User: The target is an Fe-S oxidoreductase from Vulcanisaeta: MAKIRIRLGTVFDDPEFFEVKMNCTKCGKCCLNTQMELLPEDIERITKLGYRLTDFAVFDGEMWRLRNVDGHCVFLNPQTMQCTIYENRPIGCRLYPLVYDDVEGPYIDKECPAWNTVGRNEINRLGKYLPLFIGRARQTNQWVRLRYGVRT

The starting minibinder is: SPNLMGMTEEEFQEFVRQFERRYNVEIEEEGGGLYVTIPLDPNEMRIHSEEELEEFLRLLREIAERAGMPMTEEADRQIRRVFRNVQELRRRQ

Modelled complex:
């Protein structure tokens, strides 16, 4: 029986949805030695700013992640400790300090100085998306291969 | 039109089930995305006129909004294209 499946929408097209409500001090610590996973939606958003994929992303054998230079995210200005693409941050950077461990599941990274300002309601609202975020991030390599012809 | 944003989750899910039965479609959430599956067979697809198509799309957009995954213009165009293709098959019998 012939049917067609149509994607109506996705939460990952809306980065503002993932912005955790907290009293961020903008200290820049989260951008030091980043391991932040990139979604296809992040890559599209950042490349529209004029960056090439290899300017800001590296493949680690499983995930595409933000590139570090000299111990910090390529987008961190080390003079100001501020992200140079703040308005276009990857979704994972908007979720931080909410993070996901493959073994322990969702948790809060207490290395963020403002970790305790994330309310229970925000944890509940966003926590259910952390497994989905990681699942989407695992799809990024297939998407990159199809979009750019890259063998990884 | 119903106020989907004011419904409880249980009321919303029942509304979605009734919508699925009314139009013979399936709505699924998968991997952070929302999808609709529509029959291509003219005897299975329960949208028969432009007026019904517009009501279907209006309700579907409200469902997607309530689910937190607002419907894109691309999805709207794809569904309209499916409808036109099925209507063409109906004319040919």
């Amino acid at each position: 029986m012939a049917k067609i499946r149509i994607r109506l929408g996705t939460v990952f097209d809306d980065p503002e949805f993932f912005e955790v409500k907290m009293n961020c001090t903008k200290c820049g610590k989260c951008c030091l030695n980043t391991q932040m996973e990139l979604l296809p939606e992040d890559i599209e958003r950042i490349t529209k700013l004029g960056y090439r994929l290899t300017d800001f992303a590296v493949f680690d054998g499983e995930m595409w992640r933000l590139r570090n230079v000299d111990g910090h995210c390529v987008f961190l200005n080390p003079q100001t400790m501020q992200c140079t693409i703040y308005e276009n941050r990857p979704i994972g950077c908007r979720l931080y300090p909410l993070v996901y461990d493959d073994v322990e599941g969702p948790y809060i990274d207490k290395e963020c100085p403002a970790w305790n300002t994330v309310g229970r309601n925000e944890i509940n609202r966003l926590g259910k998306y952390l497994p989905l975020f990681i699942g989407r991030a695992r799809q990024t390599n297939q998407w990159v291969r199809l979009r750019y012809g890259v063998r990884t | 039109s119903p106020n989907l944003m004011g419904m409880t989750e249980e009321e919303f899910q029942e509304f979605v089930r009734q919508f699925e039965r009314r139009y013979n479609v399936e709505i699924e959430e998968e991997g952070g995305g929302l999808y609709v599956t529509i029959p291509l067979d003219p005897n299975e697809m329960r949208i028969h006129s432009e007026e019904e198509l517009e009501e279907f799309l209006r309700l579907l957009r409200e469902i997607a909004e309530r689910a937190g995954m607002p419907m894109t213009e691309e999805a709207d165009r794809q569904i309209r294209r499916v409808f036109r293709n099925v209507q063409e098959l109906r004319r040919r019998q």

How does it sit?

Reply: Every structure and outcome here is predicted, and none is measured. The binder's second strand pairs with the target's N-terminal strand through backbone hydrogen bonds from Leu34, Val36 and Ile38. Nonpolar side chains cover target Ile4, Ile6 and Leu8, while binder Glu28 and Glu30 form salt bridges with target Arg5.

User: In the binder, is arginine in place of Tyr35, with glutamine in place of Pro39, an upgrade?

Reply: No, a predicted downgrade. Tyr35 originally lies against target Arg5, Ile6 and Arg7, while Pro39 grazes target Ala2 and Lys3. Charge repulsion is plausible, but the mutant has no reliable pose, and neither mutation is isolated.

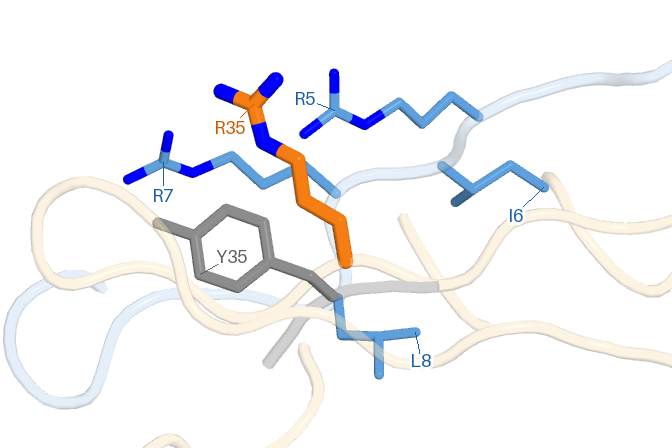
Arginine (orange) in place of Tyr35 (gray), with target Arg5, Ile6, Arg7 and Leu8 in blue. These views use one predicted model apiece and draw its polar contacts as dashes; the discussion ignores those that don't recur across predictions.

User: Is it true that threonine in place of Glu30, methionine in place of Ile38 and phenylalanine in place of Met71 would leave binding unaffected?

Reply: Yes, predicted binding is essentially unaffected. Position 30 loses its salt bridge, 38 keeps its backbone bond to target Ile4, and 71 still meets target Leu8. New contacts from binder Pro70 to target Gly9 and Thr10 may compensate.

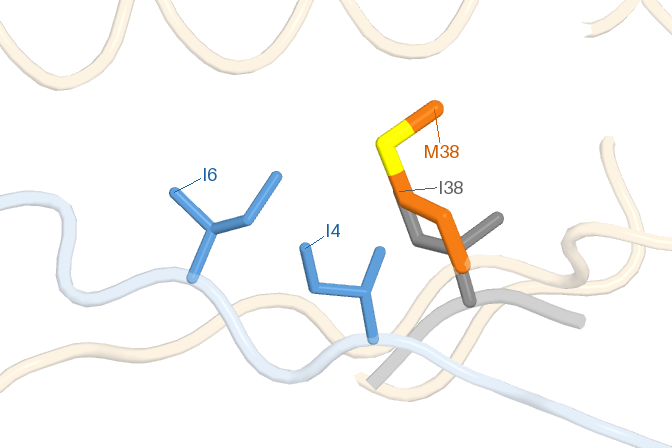
Methionine in place of Ile38, with target Ile4 and Ile6.

User: Say what proline in place of Gly33, valine in place of Leu34 and alanine in place of Val36 do to the interaction.

Reply: Nothing notable; the modelled interaction holds. Both shortened side chains still reach target Leu8. Proline gains contact with target Arg7 and Asp13, perhaps offsetting the loss of binder Glu30's salt bridge and Gly32's hydrogen bonds.

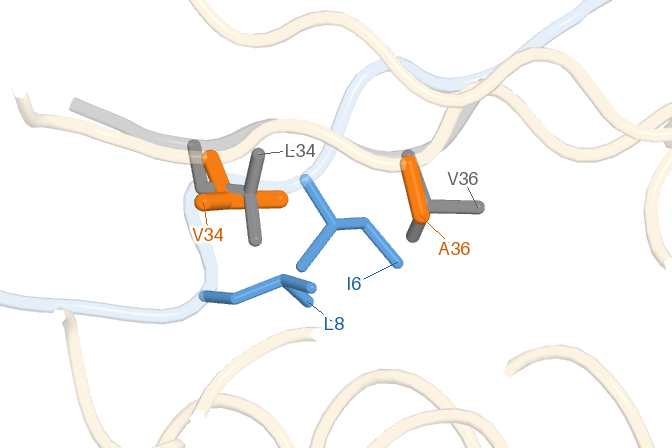
Valine in place of Leu34 and alanine in place of Val36, with target Ile6 and Leu8 and the old binder overlaid on the new pose.

User: Is phenylalanine in place of Gly31, with glutamate in place of Gln78, an upgrade?

Reply: Yes, a predicted upgrade, and both mutations enter the running best. The loop glycine only brushes target Phe12 and Leu132, whereas the ring rests on a target helix at Gly135, Arg136 and Gln139. Position 78 still meets target Ile6, and binder Glu74 now nears the like-charged target Glu44. The ring's added packing plausibly helps, though this design cannot separate the mutations.

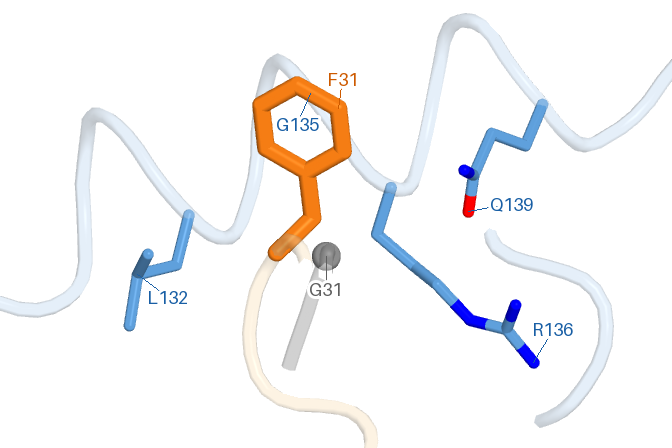
Phenylalanine in place of Gly31, with target Leu132, Gly135, Arg136 and Gln139.

User: Is it true that valine in place of Ile38 would leave binding unaffected?

Reply: Yes, expected binding stays about level. The bond to target Ile4 comes from the backbone, so this smaller, strand-friendly residue can supply it too.

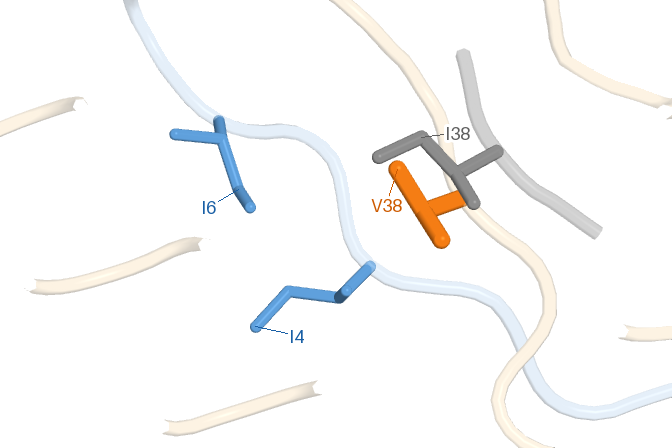
Valine in place of Ile38, beside target Ile4 and Ile6.

User: Say what tryptophan in place of Leu34 does to the interaction.

Reply: It loosens the predicted interaction. Backbone bonds to target Leu8 and Gly9 persist, as does packing against Leu8, so the contacts don't explain it. The large ring may fit awkwardly.

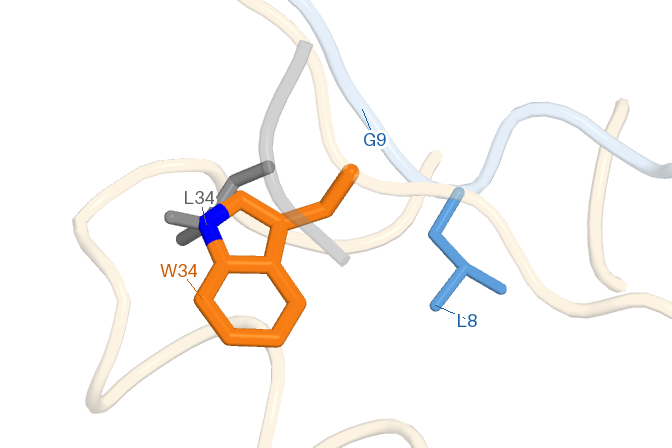
Tryptophan in place of Leu34, with target Leu8 and Gly9.

User: Is leucine in place of Ile79 an upgrade?

Reply: No, more of a sidegrade in the predictions. From the binder's third helix, either residue covers target Ile6 with similar nonpolar bulk.

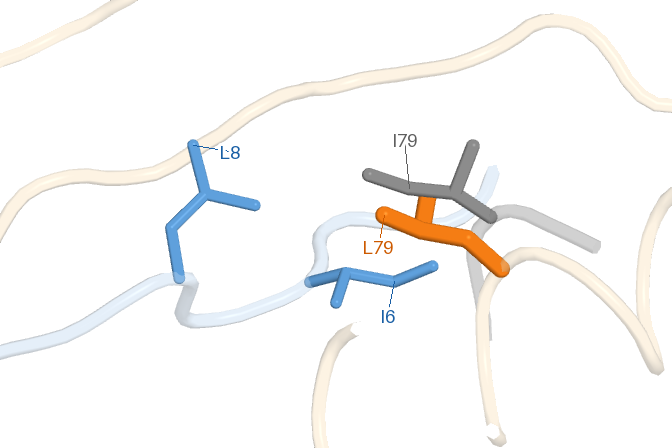
Leucine in place of Ile79, with target Ile6 and Leu8.

User: Is it true that lysine in place of Met69 would leave binding unaffected?

Reply: Yes, computed binding hardly moves. This loop position keeps target Thr10 and Val11 and adds Gly9. Lysine's long hydrocarbon stem probably stands in for methionine.

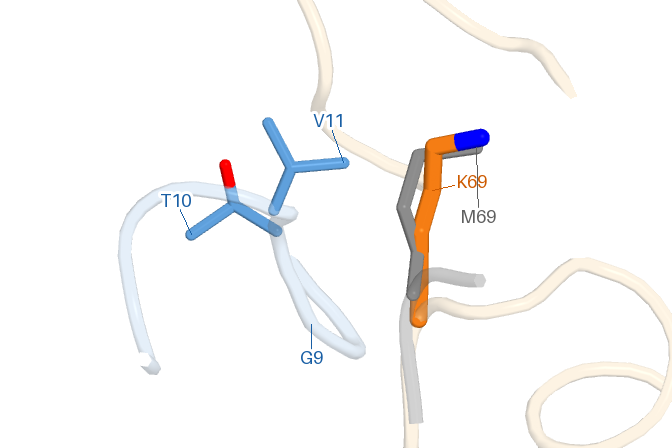
Lysine in place of Met69, with target Gly9, Thr10 and Val11.

User: Say what glutamine in place of Leu34 does to the interaction.

Reply: It loosens the modelled interaction. The contacts are unchanged and give no explanation, but a polar amide is probably a poorer neighbour for target Leu8.

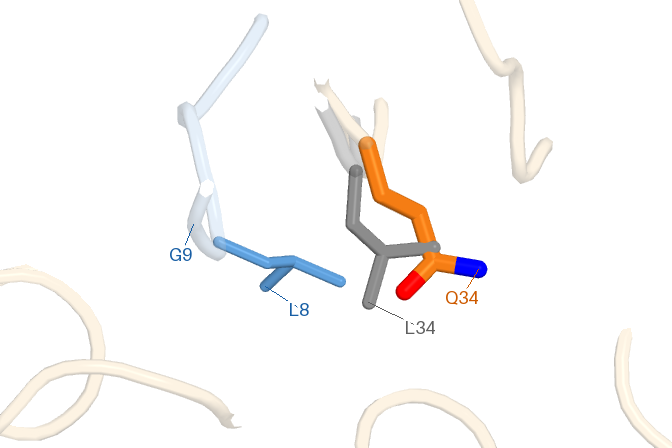
Glutamine in place of Leu34, with target Leu8 and Gly9.

User: Is phenylalanine in place of Leu34 an upgrade?

Reply: No, a computed downgrade, again with the same contacts to target Leu8 and Gly9. Being nonpolar seems insufficient: with two aromatics and an amide faring worse, and valine tolerated in combination, the site appears to prefer aliphatic side chains.

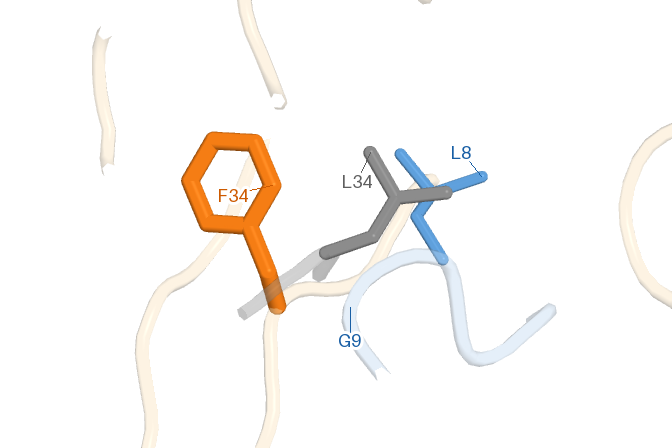
Phenylalanine in place of Leu34, with target Leu8 and Gly9.

User: Is it true that valine in place of Gly32 would leave binding unaffected?

Reply: No, predicted binding drops. The backbone keeps its bond to target Thr10 but loses the one to Val11, and binder Phe31 slips off target Gly135. The loop may need glycine's backbone freedom.

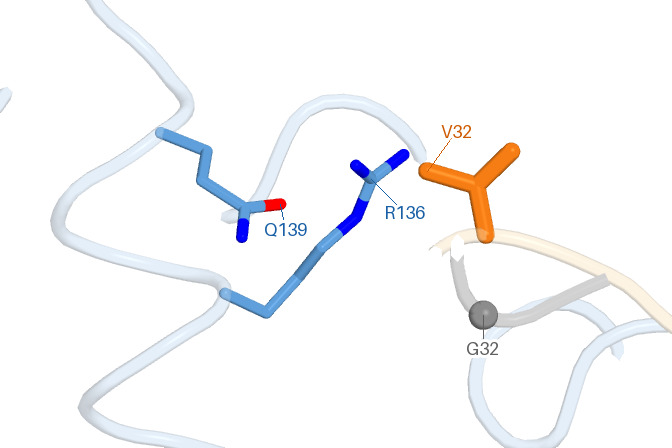
Valine in place of Gly32, with target Arg136 and Gln139 and the old binder overlaid on the new pose.

User: Say what serine in place of Gly33 does to the interaction.

Reply: It greatly tightens the predicted interaction and joins the running best. Glycine only skims target Gly9 and Thr10; serine leans against target Arg7 and hydrogen-bonds to Thr10. Binder Met69 also reaches target Gly9. A small polar side chain likely secures this end of the strand.

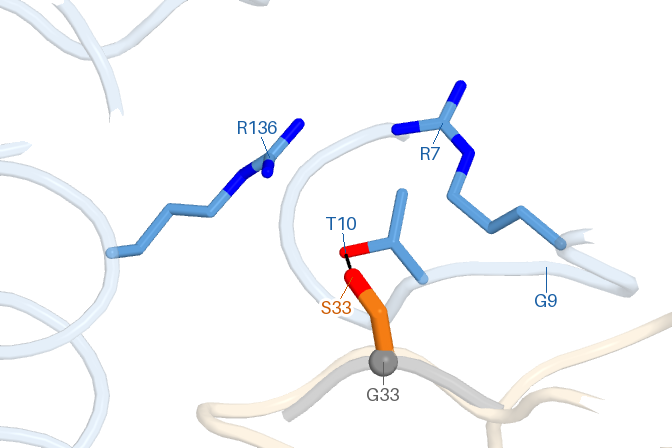
Serine in place of Gly33, with target Arg7, Gly9, Thr10 and Arg136.

User: Is leucine in place of Ala75 an upgrade?

Reply: No, a modelled downgrade. Leucine touches target Ile6 as well as Leu8, but binder Thr72 loses its backbone bond to that Leu8, and binder Ile79 leaves target Ile6. The extra bulk may push the third helix away.

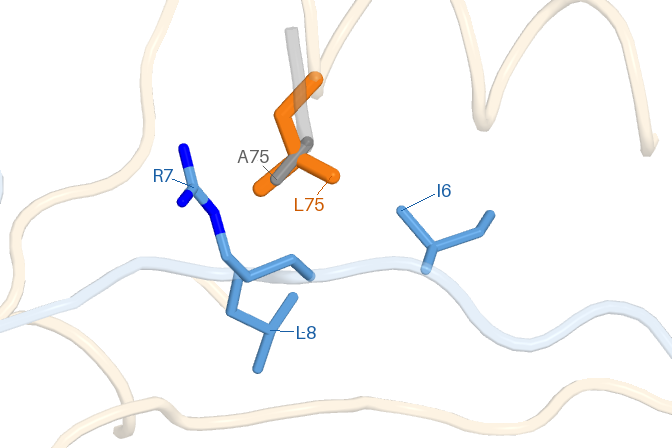
Leucine in place of Ala75, with target Ile6, Arg7 and Leu8.

User: Is it true that glutamate in place of Phe31 would leave binding unaffected?

Reply: No, expected binding drops sharply. Packing against target Gly135 and Arg136 gives way to glancing contacts, and binder Glu30 loses a hydrogen bond to target Gln139. Despite the arginine, this patch seems to prefer a broad ring to an opposite charge.

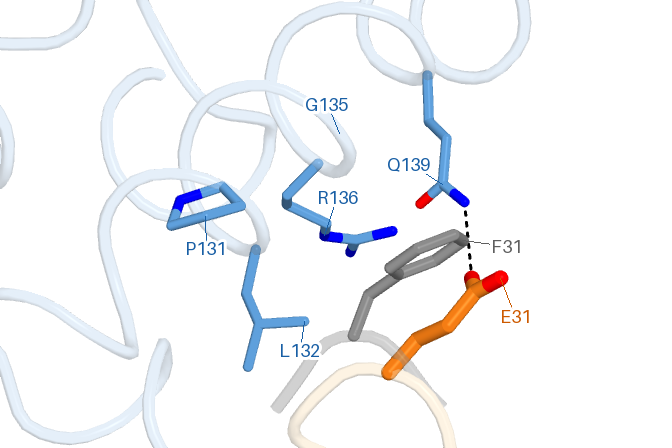
Glutamate in place of Phe31, with target Leu132, Gly135, Arg136 and Gln139.

User: Say what phenylalanine in place of Tyr35, glutamate in place of Ile38 and valine in place of Ala75 do to the interaction.

Reply: They severely loosen the computed interaction. Position 35 loses target Ile6, 38 loses its backbone bond to target Ile4, and 75 leaves target Leu8. Binder Thr72 and Ile79 lose their holds too. The strand pairing appears to fray, but no single mutation can be blamed.

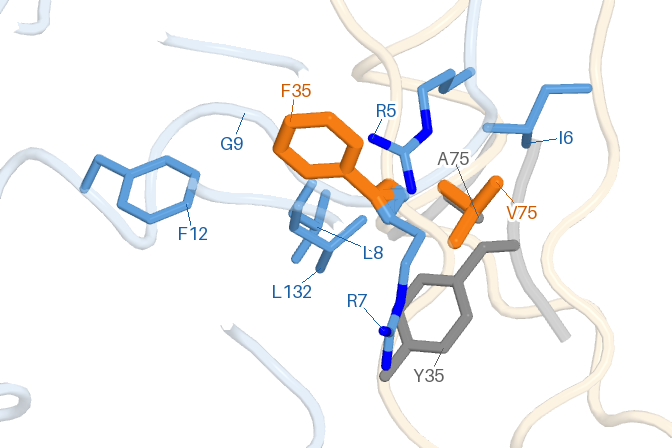
Phenylalanine in place of Tyr35 and valine in place of Ala75, with target Arg5 through Gly9 and the old binder overlaid on the new pose.

User: Is asparagine in place of Ser33, with alanine in place of Pro39 and serine in place of binder Glu44, an upgrade?

Reply: Yes, a predicted upgrade, and all three are kept. Asparagine retains the hydrogen bond to target Thr10, adds one to Arg7 and reaches Arg136. Position 39 still grazes target Ala2 and Lys3, and 44 still meets target Met1. The amide's extra reach may explain the gain, though it isn't isolated.

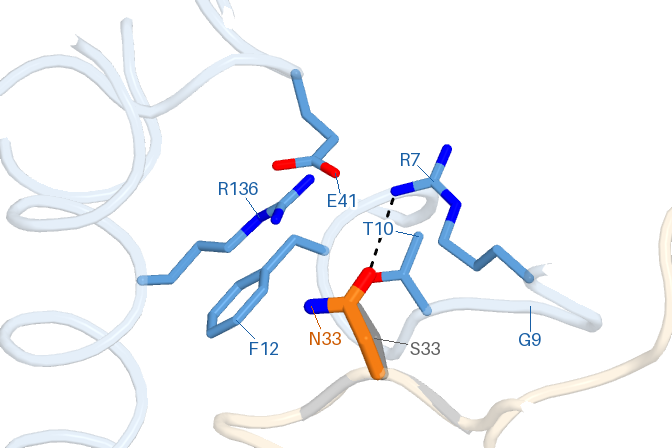
Asparagine in place of Ser33, with target Arg7, Thr10 and Arg136 among the residues drawn.

User: Which design is best overall?

Reply: This one, with a confidently modelled interface and far better predicted binding than the start: SPNLMGMTEEEFQEFVRQFERRYNVEIEEEFGNLYVTIALDPNSMRIHSEEELEEFLRLLREIAERAGMPMTEEADREIRRVFRNVQELRRRQ

It carries Phe31, Asn33, Ala39, Ser44 and Glu78.

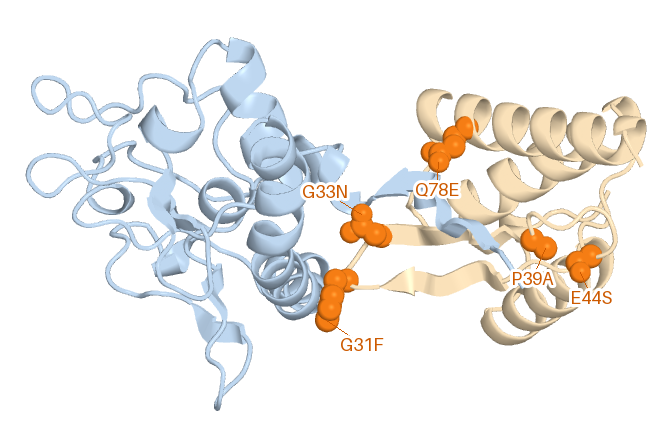
The final complex, with the target pale blue, the binder pale orange and changed side chains as orange spheres.

User: What does this target want from a binder?

Reply: The predictions favor strand pairing through binder positions 34, 36 and 38, with nonpolar cover for target Ile4, Ile6 and Leu8. Beside that strand, they favor an aromatic ring at binder position 31, glycine at 32 and a compact hydrogen-bonding side chain at 33. Leucine suits 34 and alanine suits 75, while 38 and 79 accept similar aliphatic residues, and 69 accepts lysine.

They disfavor glutamate at 31, valine at 32, aromatics or glutamine at 34, and extra bulk at 75. Replacing Tyr35 or putting a charge at 38 also looks risky, though that evidence comes only from combined mutations.